# Tuning a minibinder against a DUF4865 protein

The target is a DUF4865 domain-containing protein from Pseudomonadota.

Target sequence: MIAMQYSLVFPADYDMTIIERRIRDKGPLLDGFPHLRFKAYLSARKDEIDFASPENLYAPFYLWDRPDGVSNFLTGPGFAQLTKDFGWPSVDIWLIWHSVVAVDVADARFASRHVEAISPYRDLTELKNESIRWAKSDSPKGALAVVVGFDPKGWRLERFQLWRSAPSPSDVADQIYRVGHVSEGPQA

The binder is a helical miniprotein of 65 residues.

Starting sequence: MTREEILEEFEEDRREYLEELRELRERFGPGPSQEEFERSLDYKMAENFFYEGLDGFLAKLEAVS

The two are predicted to dock like this:
Amino acid sequence: MIAMQYSLVFPADYDMTIIERRIRDKGPLLDGFPHLRFKAYLSARKDEIDFASPENLYAPFYLWDRPDGVSNFLTGPGFAQLTKDFGWPSVDIWLIWHSVVAVDVADARFASRHVEAISPYRDLTELKNESIRWAKSDSPKGALAVVVGFDPKGWRLERFQLWRSAPSPSDVADQIYRVGHVSEGPQA
Amino acid sequence: MTREEILEEFEEDRREYLEELRELRERFGPGPSQEEFERSLDYKMAENFFYEGLDGFLAKLEAVS
Repeated sequence: MIAMQYSLVFPADYDMTIIERRIRDKGPLLDGFPHLRFKAYLSARKDEIDFASPENLYAPFYLWDRPDGVSNFLTGPGFAQLTKDFGWPSVDIWLIWHSVVAVDVADARFASRHVEAISPYRDLTELKNESIRWAKSDSPKGALAVVVGFDPKGWRLERFQLWRSAPSPSDVADQIYRVGHVSEGPQA
Repeated sequence: MTREEILEEFEEDRREYLEELRELRERFGPGPSQEEFERSLDYKMAENFFYEGLDGFLAKLEAVS
């Protein structure tokens, strides 16, 4: 499995409800996409009351069953058009140390993301084991998805969760999102 | 889904997209050029969602071929 995310930043005065409506109306069109475990259509708003984002964002998060899913998406017409409209983005790629996805993941309404640096020469076996213990702990309990990924290019660790209810803003997230839709691929 | 059903869904999505562009153009106003409209965030987001839906339709068509 491999995770992928890119982020589009919108002006502070952009009406983000337009993005939320389009997600609701168009998100289901990607349901059943090959090799997709899920795509969470994430948005964040600077004017959120309890978990204001630093930026207005549209930042879909993808969990792929195979690396082929990433390659097929990035070479497709959707990503090609995105780059024409918004420029050449950084695309975050996360190798998966652990993932759990609930049967009812499509009920998600919120997401939380935490990214931390991996210190040079950190014991990676122990870090992986600690991260799996965290994923099984009470901290993400009740999450509809728990994803632990790492990026050896940038030496970063990611903890990503999908939630039915708003997560506590104090607890560990760098970013909280609203989930407008969850697309799932053809699961056996 | 059959190939015909997939194509019908695509045509409906395309019609909705073209109608959305017409409505956005009308709200954008008569003063700015078409080129200025096509650079707007509203136009770009409508277009982005349409092409992402196209990825889905192409994948469905491949699966039934």

The site on the target mixes nonpolar and aromatic residues, including Phe10, Ile19, Tyr58, Leu82 and Phe86, with charged ones such as Arg22, Lys26, Lys39 and Asp85. The binder meets it mainly through helix 3, supported by acidic residues on helix 1.

All structures and binding outcomes here are computed predictions, with nothing measured. Each mutant is made from, and compared with, the best design so far, called the baseline.

## Mutant 1

The mutation is methionine 45 to glutamate, on helix 3, where methionine rests against target Phe10, Ile19 and Phe86. If this change is applied, binding is predicted to go down.

Glu45 forms a salt bridge with target Arg22 and a hydrogen bond to Tyr14, but leaves Phe86. These polar gains probably cannot repay the cost of stripping water from a charge among nonpolar neighbors.

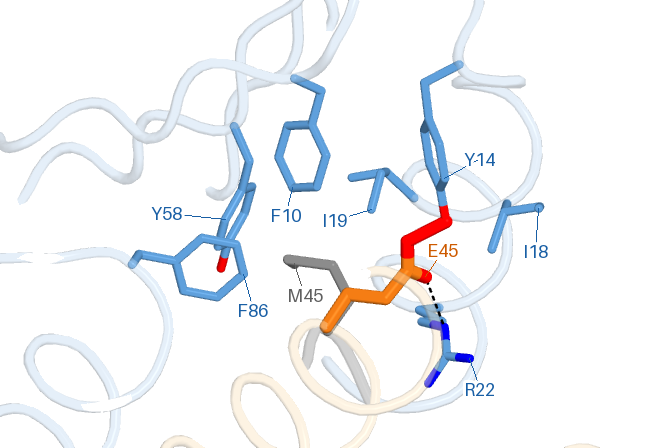
Methionine 45 (gray) to glutamate (orange), with target residues including Phe10, Tyr14, Ile19 and Arg22 in blue. In every panel, a dashed line is a polar contact in that particular model; a bond that most other predictions lack is treated as absent in the text.

## Mutant 2

Leucine 54 to aspartate comes with lysine 60 to asparagine, both on helix 3. Leu54 lies against target Pro77, while Lys60 only grazes target Leu29 and Asp31. The predicted outcome, relative to the baseline, is a large loss.

The binder cannot be placed reliably, so its new contacts are unknown. Putting a charge against the proline ring may be costly, but neither mutation is tested alone.

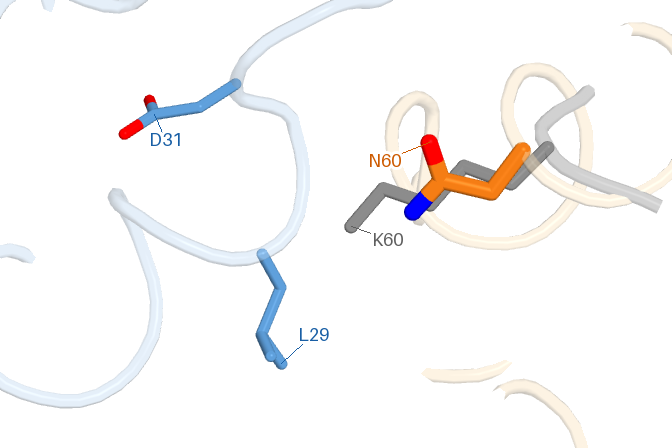
Lysine 60 to asparagine, overlaid on the baseline's pose near target Leu29 and Asp31.

## Mutant 3

Leucine 41 to proline alters a residue early in helix 3 that touches target Phe10, Pro11 and Tyr14. As I read the prediction, this is a gain for binding.

Pro41 keeps the same partners, while binder Met45 picks up target Arg22 and binder Phe49 picks up target Tyr41. Proline often suits a helix's first turn, and its rigidity may steady this one. The mutant becomes the baseline.

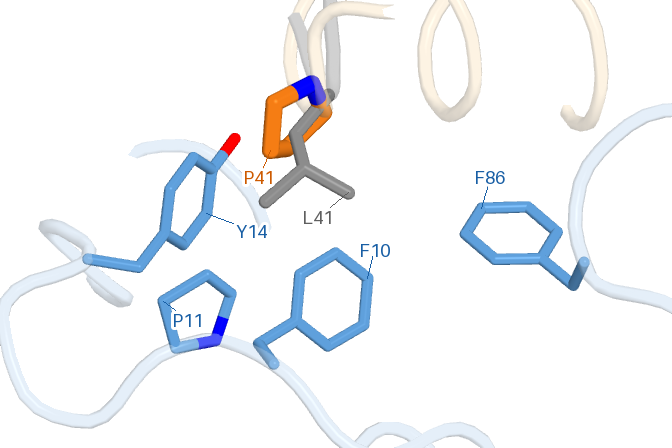
Leucine 41 to proline beside target Phe10, Pro11, Tyr14 and Phe86.

## Mutant 4

Helix 3 receives glutamate 47 to leucine and glycine 56 to tyrosine. Glu47 hydrogen-bonds to target Gln81 near the like-charged Asp85; Gly56 skims target Leu29, Leu30 and Phe33. The model reports greatly impaired binding.

Leu47 touches target Gln81 without the hydrogen bond. Tyr56 spreads across target Leu29 through Phe33 and bonds to the Asp31 backbone, but binder Leu54 and Phe57 lose their packing. The bulky ring may wedge the helix away, though either mutation could contribute.

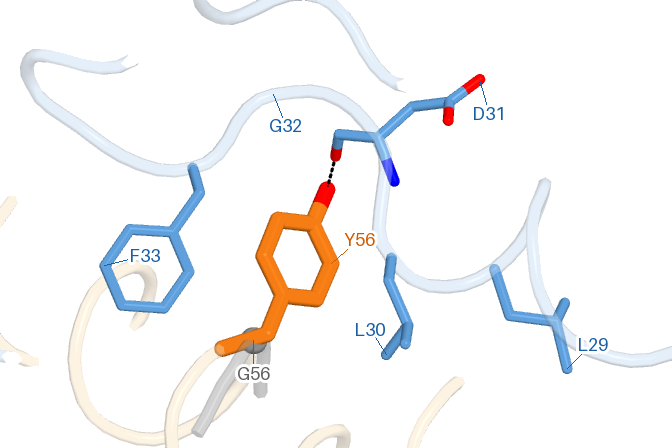
Glycine 56 to tyrosine beside target Leu29 through Phe33.

## Mutant 5

Glutamate 20 to aspartate, on helix 1, accompanies asparagine 48 to leucine, on helix 3. Glu20 pairs with target Arg22; Asn48 sits loosely by target Tyr58, Gly78, Leu82 and Phe86. The calculations indicate that the pair favors complex formation.

Asp20 keeps the salt bridge, and Leu48 nestles against target Tyr58, Leu82 and Phe86. Filling this hydrophobic patch is a plausible cause, although the two effects are not separated. Both mutations join the baseline.

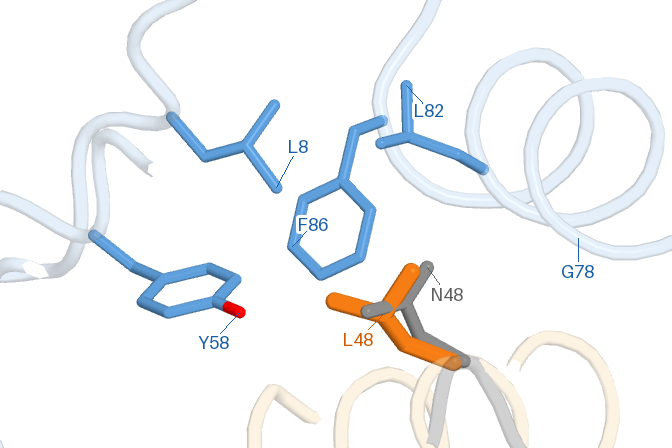
Asparagine 48 to leucine among target Leu8, Tyr58, Leu82 and Phe86.

## Mutant 6

Arginine 25 to lysine changes a helix 1 residue with no lasting target contact. With this mutation, binding is expected to drop sharply.

No dependable pose emerges, and the contacts do not explain the result. Even a swap that preserves charge away from the interface can upset a prediction.

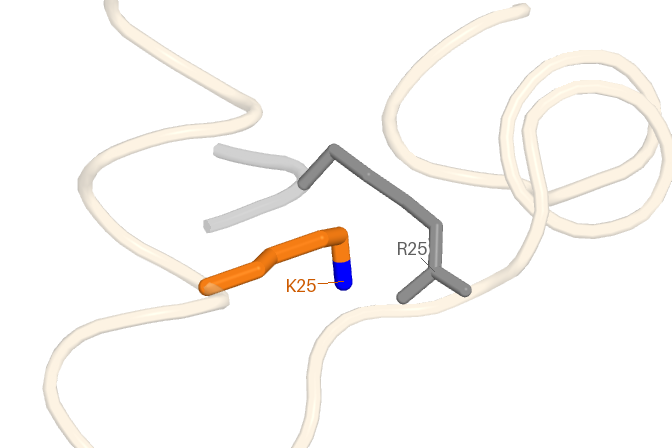
Arginine 25 to lysine, overlaid on the baseline's pose, with no target residue close enough to draw.

## Mutant 7

Aspartate 20 to glutamate is paired with phenylalanine 49 to tyrosine. Asp20 bridges to target Arg22, and Phe49, on helix 3, presses against target Arg22, Ile23, Lys26 and Tyr58. Against the baseline, the computed binding outcome is a large loss.

Both positions keep those partners, and Tyr49 adds a hydrogen bond to target Tyr58. Since earlier baselines carry Glu20, suspicion falls on the new hydroxyl, which may be costly to bury. That remains an inference.

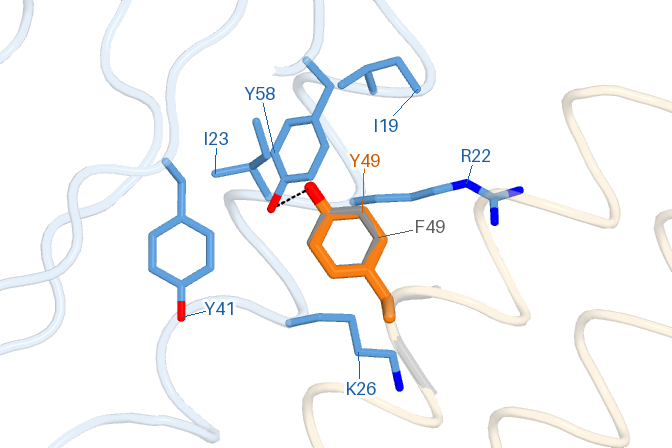
Phenylalanine 49 to tyrosine among target Arg22, Ile23, Lys26 and Tyr58.

## Mutant 8

Helix 3 takes lysine 44 to arginine, glutamate 47 to tyrosine and leucine 48 to tyrosine. On the target, the lysine contacts Asp85 and Phe86, the glutamate Gln81, and the leucine Tyr58, Leu82 and Phe86. I read the prediction as a major loss for binding.

The model finds no trustworthy placement. Three larger side chains may crowd this stretch of the interface, but none can be singled out.

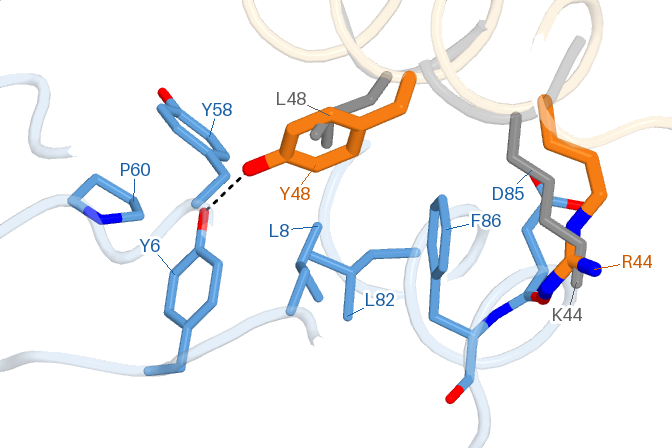
Leucine 48 to tyrosine and lysine 44 to arginine, with target Tyr58, Leu82, Asp85 and Phe86.

## Mutant 9

Alanine 46 to aspartate adds a charge where helix 3 just brushes target Arg22. The model's verdict is impaired binding.

Asp46 forms a salt bridge with that arginine, and binder Asp20 loses its own. The new acid seems to compete for a partner that is already engaged.

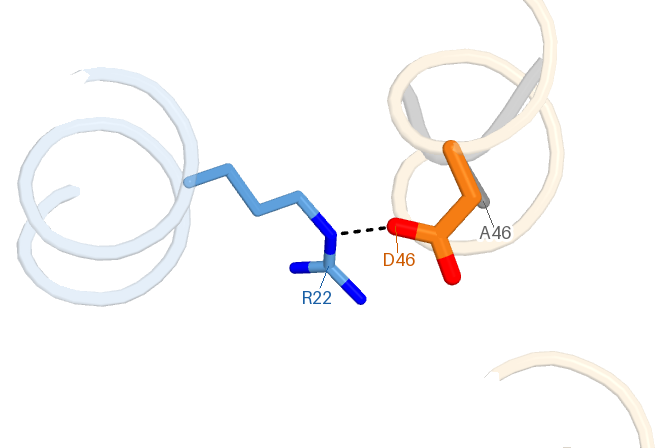
Alanine 46 to aspartate beside target Arg22.

## Mutant 10

Aspartate 20 to serine comes with glutamate 52 to aspartate. Asp20 pairs with target Arg22; Glu52, on helix 3, bridges to target Lys39 and hydrogen-bonds to Tyr6. By our calculations, the combination disfavors complex formation.

Ser20 holds the arginine by a hydrogen bond in place of the salt bridge. Asp52 retains target Lys39 and touches Leu30, but no longer reaches Tyr6. From this mutant alone, either change could be responsible.

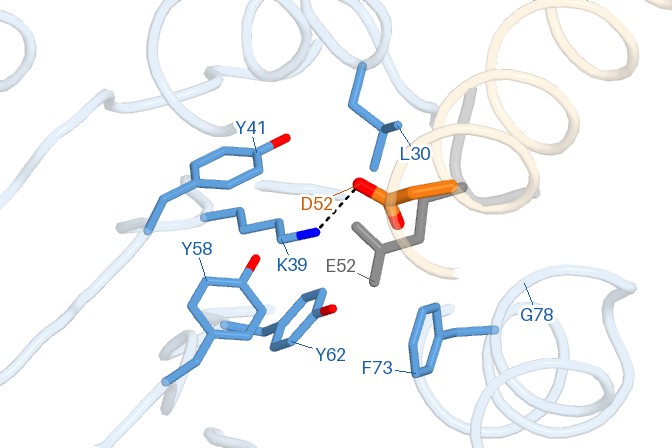
Glutamate 52 to aspartate near target Leu30, Lys39 and Tyr62.

## Mutant 11

Glutamate 52 to aspartate now appears alone, shortening the side chain that reaches target Tyr6 and Lys39. If only this is changed, predicted binding falls steeply.

Asp52 again contacts target Lys39 and Leu30 and misses Tyr6. Keeping the charge is insufficient, so reach probably matters. The milder loss in mutant 10 suggests that binder Ser20 cushions the change, for reasons the contacts leave unclear.

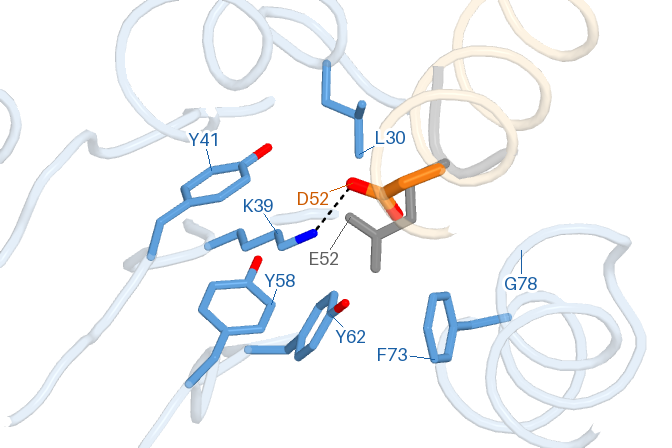
Glutamate 52 to aspartate with target Leu30, Lys39, Tyr41 and Phe73.

## Mutant 12

Glutamate 47 to aspartate shortens the helix 3 acid that hydrogen-bonds to target Gln81 near Asp85. Compared with the baseline, the modeled result is a loss.

Asp47 keeps the hydrogen bond but now presses against target Asp85, and binder Phe57 loses target Leu29. Closer contact between negative charges is a likely penalty.

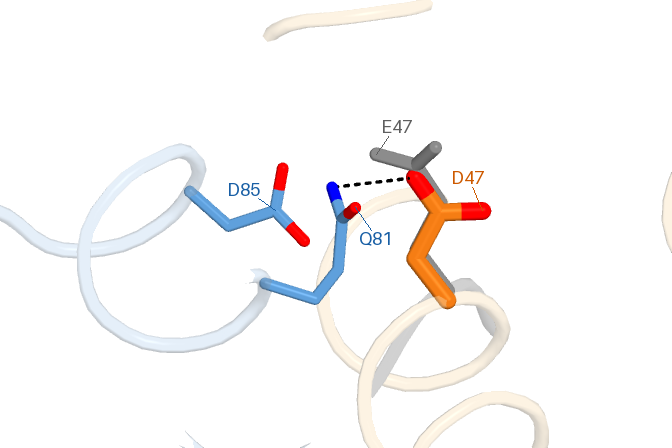
Glutamate 47 to aspartate beside target Gln81 and Asp85.

## Mutant 13

This mutant combines leucine 7 to isoleucine, proline 41 to leucine and leucine 48 to asparagine. Leu7, on helix 1, has no regular target partner. Pro41 touches target Phe10, Pro11 and Tyr14, and Leu48 covers target Tyr58, Leu82 and Phe86. To my eye, the prediction shows a loss for binding.

Ile7 stays out of contact, Leu41 keeps the same partners, and Asn48 hardly engages its patch. Undoing two adopted mutations probably explains the decline, though their shares are unknown.

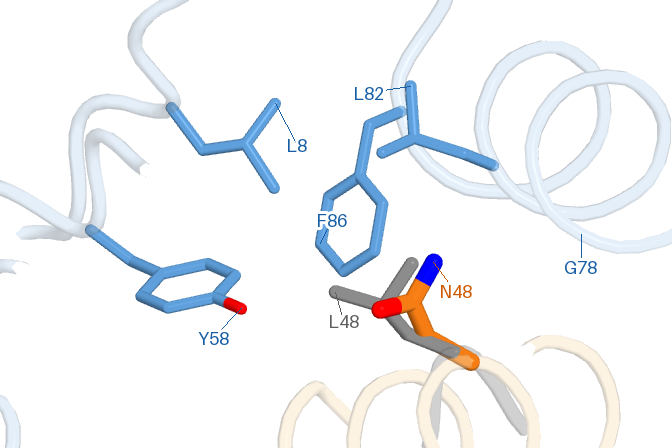
Leucine 48 to asparagine among target Tyr58, Leu82 and Phe86.

## Mutant 14

Lysine 44 to valine replaces a helix 3 residue that lies along target Asp85 and Phe86 and hydrogen-bonds to the Asp85 backbone. The model returns severely impaired binding.

Val44 touches both residues without the hydrogen bond, and binder Met45 loses target Phe86. Lysine's length and polar tip probably matter, and valine's branching near the backbone also suits helices poorly.

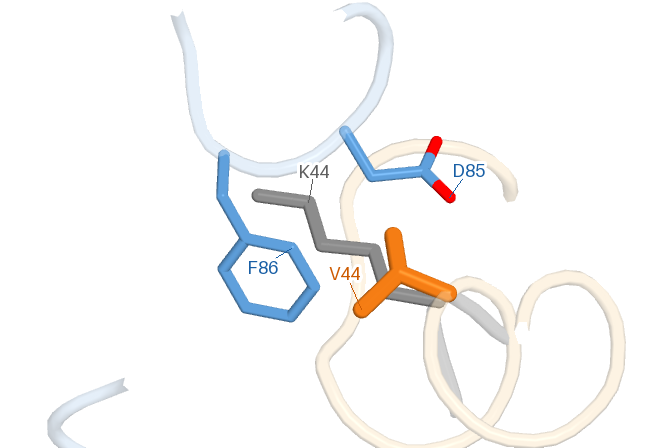
Lysine 44 to valine beside target Asp85 and Phe86.

## Mutant 15

Proline 41 to asparagine and alanine 59 to histidine lie far apart on helix 3. Pro41 meets target Phe10, Pro11 and Tyr14; Ala59 meets target Phe33 and Pro34. The calculations indicate that the pair is roughly neutral toward complex formation.

Asn41 loses target Pro11, while His59 keeps its packing and bonds to the backbone of target Gly32. Binder Leu48 and Glu52 lose target Phe86 and Tyr6, respectively. Gains and losses may cancel, and the baseline stands.

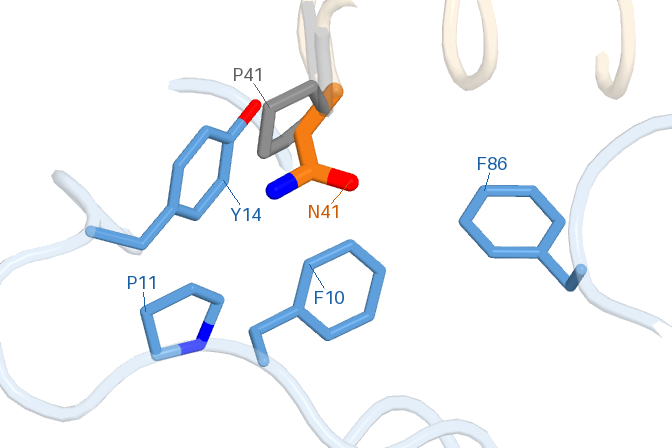
Proline 41 to asparagine near target Phe10, Pro11 and Tyr14.

## Mutant 16

Aspartate 55 to tyrosine replaces a helix 3 residue that touches target Pro77 and hydrogen-bonds to the Gly78 backbone. If it is applied, binding is expected to weaken.

Tyr55 contacts target Phe33, Phe73, Gly76 and Pro77, trading the Gly78 bond for one to the Phe73 backbone. Binder Lys60 gains bonds to the target backbone, but binder Phe57 and Leu58 lose their packing. Aspartate may cap the start of a target helix, a role the ring would fill poorly.

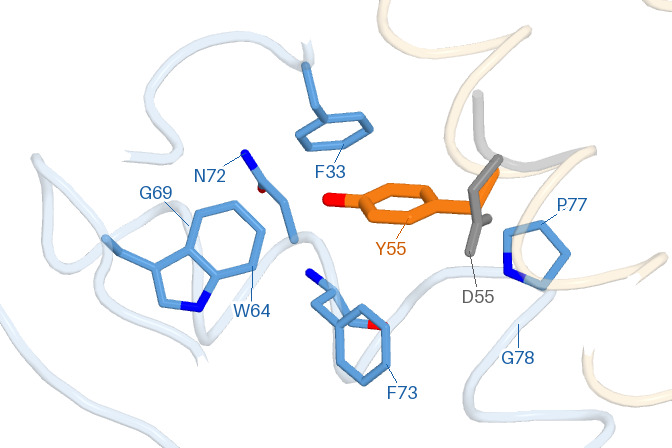
Aspartate 55 to tyrosine near target Phe33, Phe73, Pro77 and Gly78.

## Mutant 17

Glutamate 52 to arginine reverses the charge facing target Tyr6 and Lys39. Set against the baseline, the predicted binding outcome is about a wash.

Arg52 keeps the bond to target Tyr6 and lies against Leu30, Phe73 and Gly78, which may offset repulsion from Lys39. Taken with the aspartate results, this suggests that length matters more than charge here. The baseline keeps glutamate.

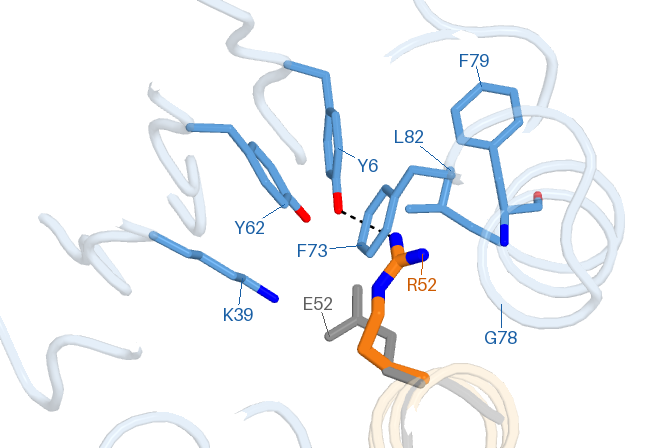
Glutamate 52 to arginine among target Tyr6, Lys39, Phe73 and Gly78.

## Mutant 18

The mutations are arginine 39 to lysine, methionine 45 to leucine and glutamate 47 to threonine. Binder Arg39, on helix 2, makes no persistent target contact. Met45 touches target Phe10, Ile19 and Phe86, and Glu47 bonds to target Gln81 near Asp85. The model reports improved binding.

Binder Lys39 stays out of contact. Leu45 fits against target Phe10, Tyr14, Ile18, Ile19 and Arg22, while Thr47 rests on target Gln81. Binder Glu52 loses its bond to target Tyr6. Broader nonpolar packing and less repulsion from target Asp85 may both help, but neither is isolated. All three mutations are kept.

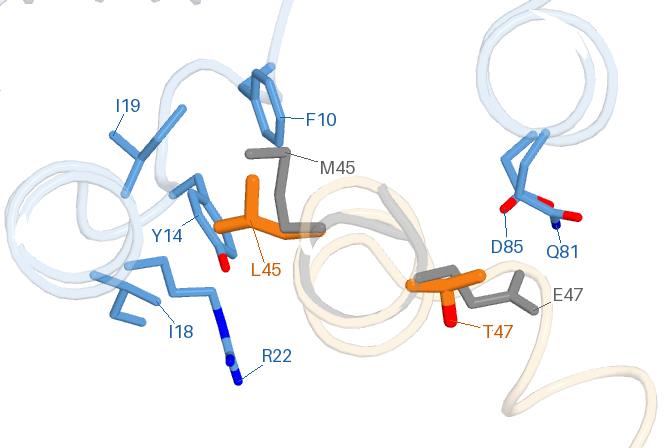
Methionine 45 to leucine and glutamate 47 to threonine, with target Phe10, Tyr14, Ile19, Gln81 and Asp85.

## What this target wants from a binder

Mutant 18 is the best design overall, predicted to bind far better than the start, with a confidently modeled interface. It carries Asp20, Lys39, Pro41, Leu45, Thr47 and Leu48.

Final sequence: MTREEILEEFEEDRREYLEDLRELRERFGPGPSQEEFEKSPDYKLATLFFYEGLDGFLAKLEAVS

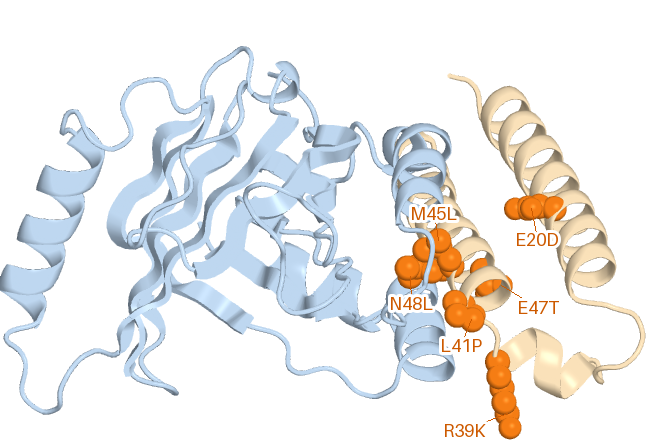
The final complex, with the target pale blue, the binder pale orange and side chains that differ from the start as orange spheres.

The predictions favor a nonpolar face on binder helix 3, with proline at 41, leucines at 45 and 48, and phenylalanine at 49. Farther along, binder Tyr51, Leu54 and Leu58 gather around target Pro77. A small, neutral residue at 47 appears to suit the neighborhood of target Asp85, although it arrives alongside other mutations, as do both new leucines.

Around that face, the predictions favor polar side chains of suitable reach: lysine at 44 for the backbone of target Asp85, a long side chain at 52, and aspartate at 55 for the backbone of target Gly78. On helix 1, acids at 13 and 16 pair with target Lys26, and one at 20 pairs with target Arg22.

They disfavor an acid at 45, a competing acid at 46, aspartate at 47, and shortening at 44 or 52. Every mutant that introduces a tyrosine also fares worse, even when it gains hydrogen bonds, so weigh each new contact against what it buries or displaces.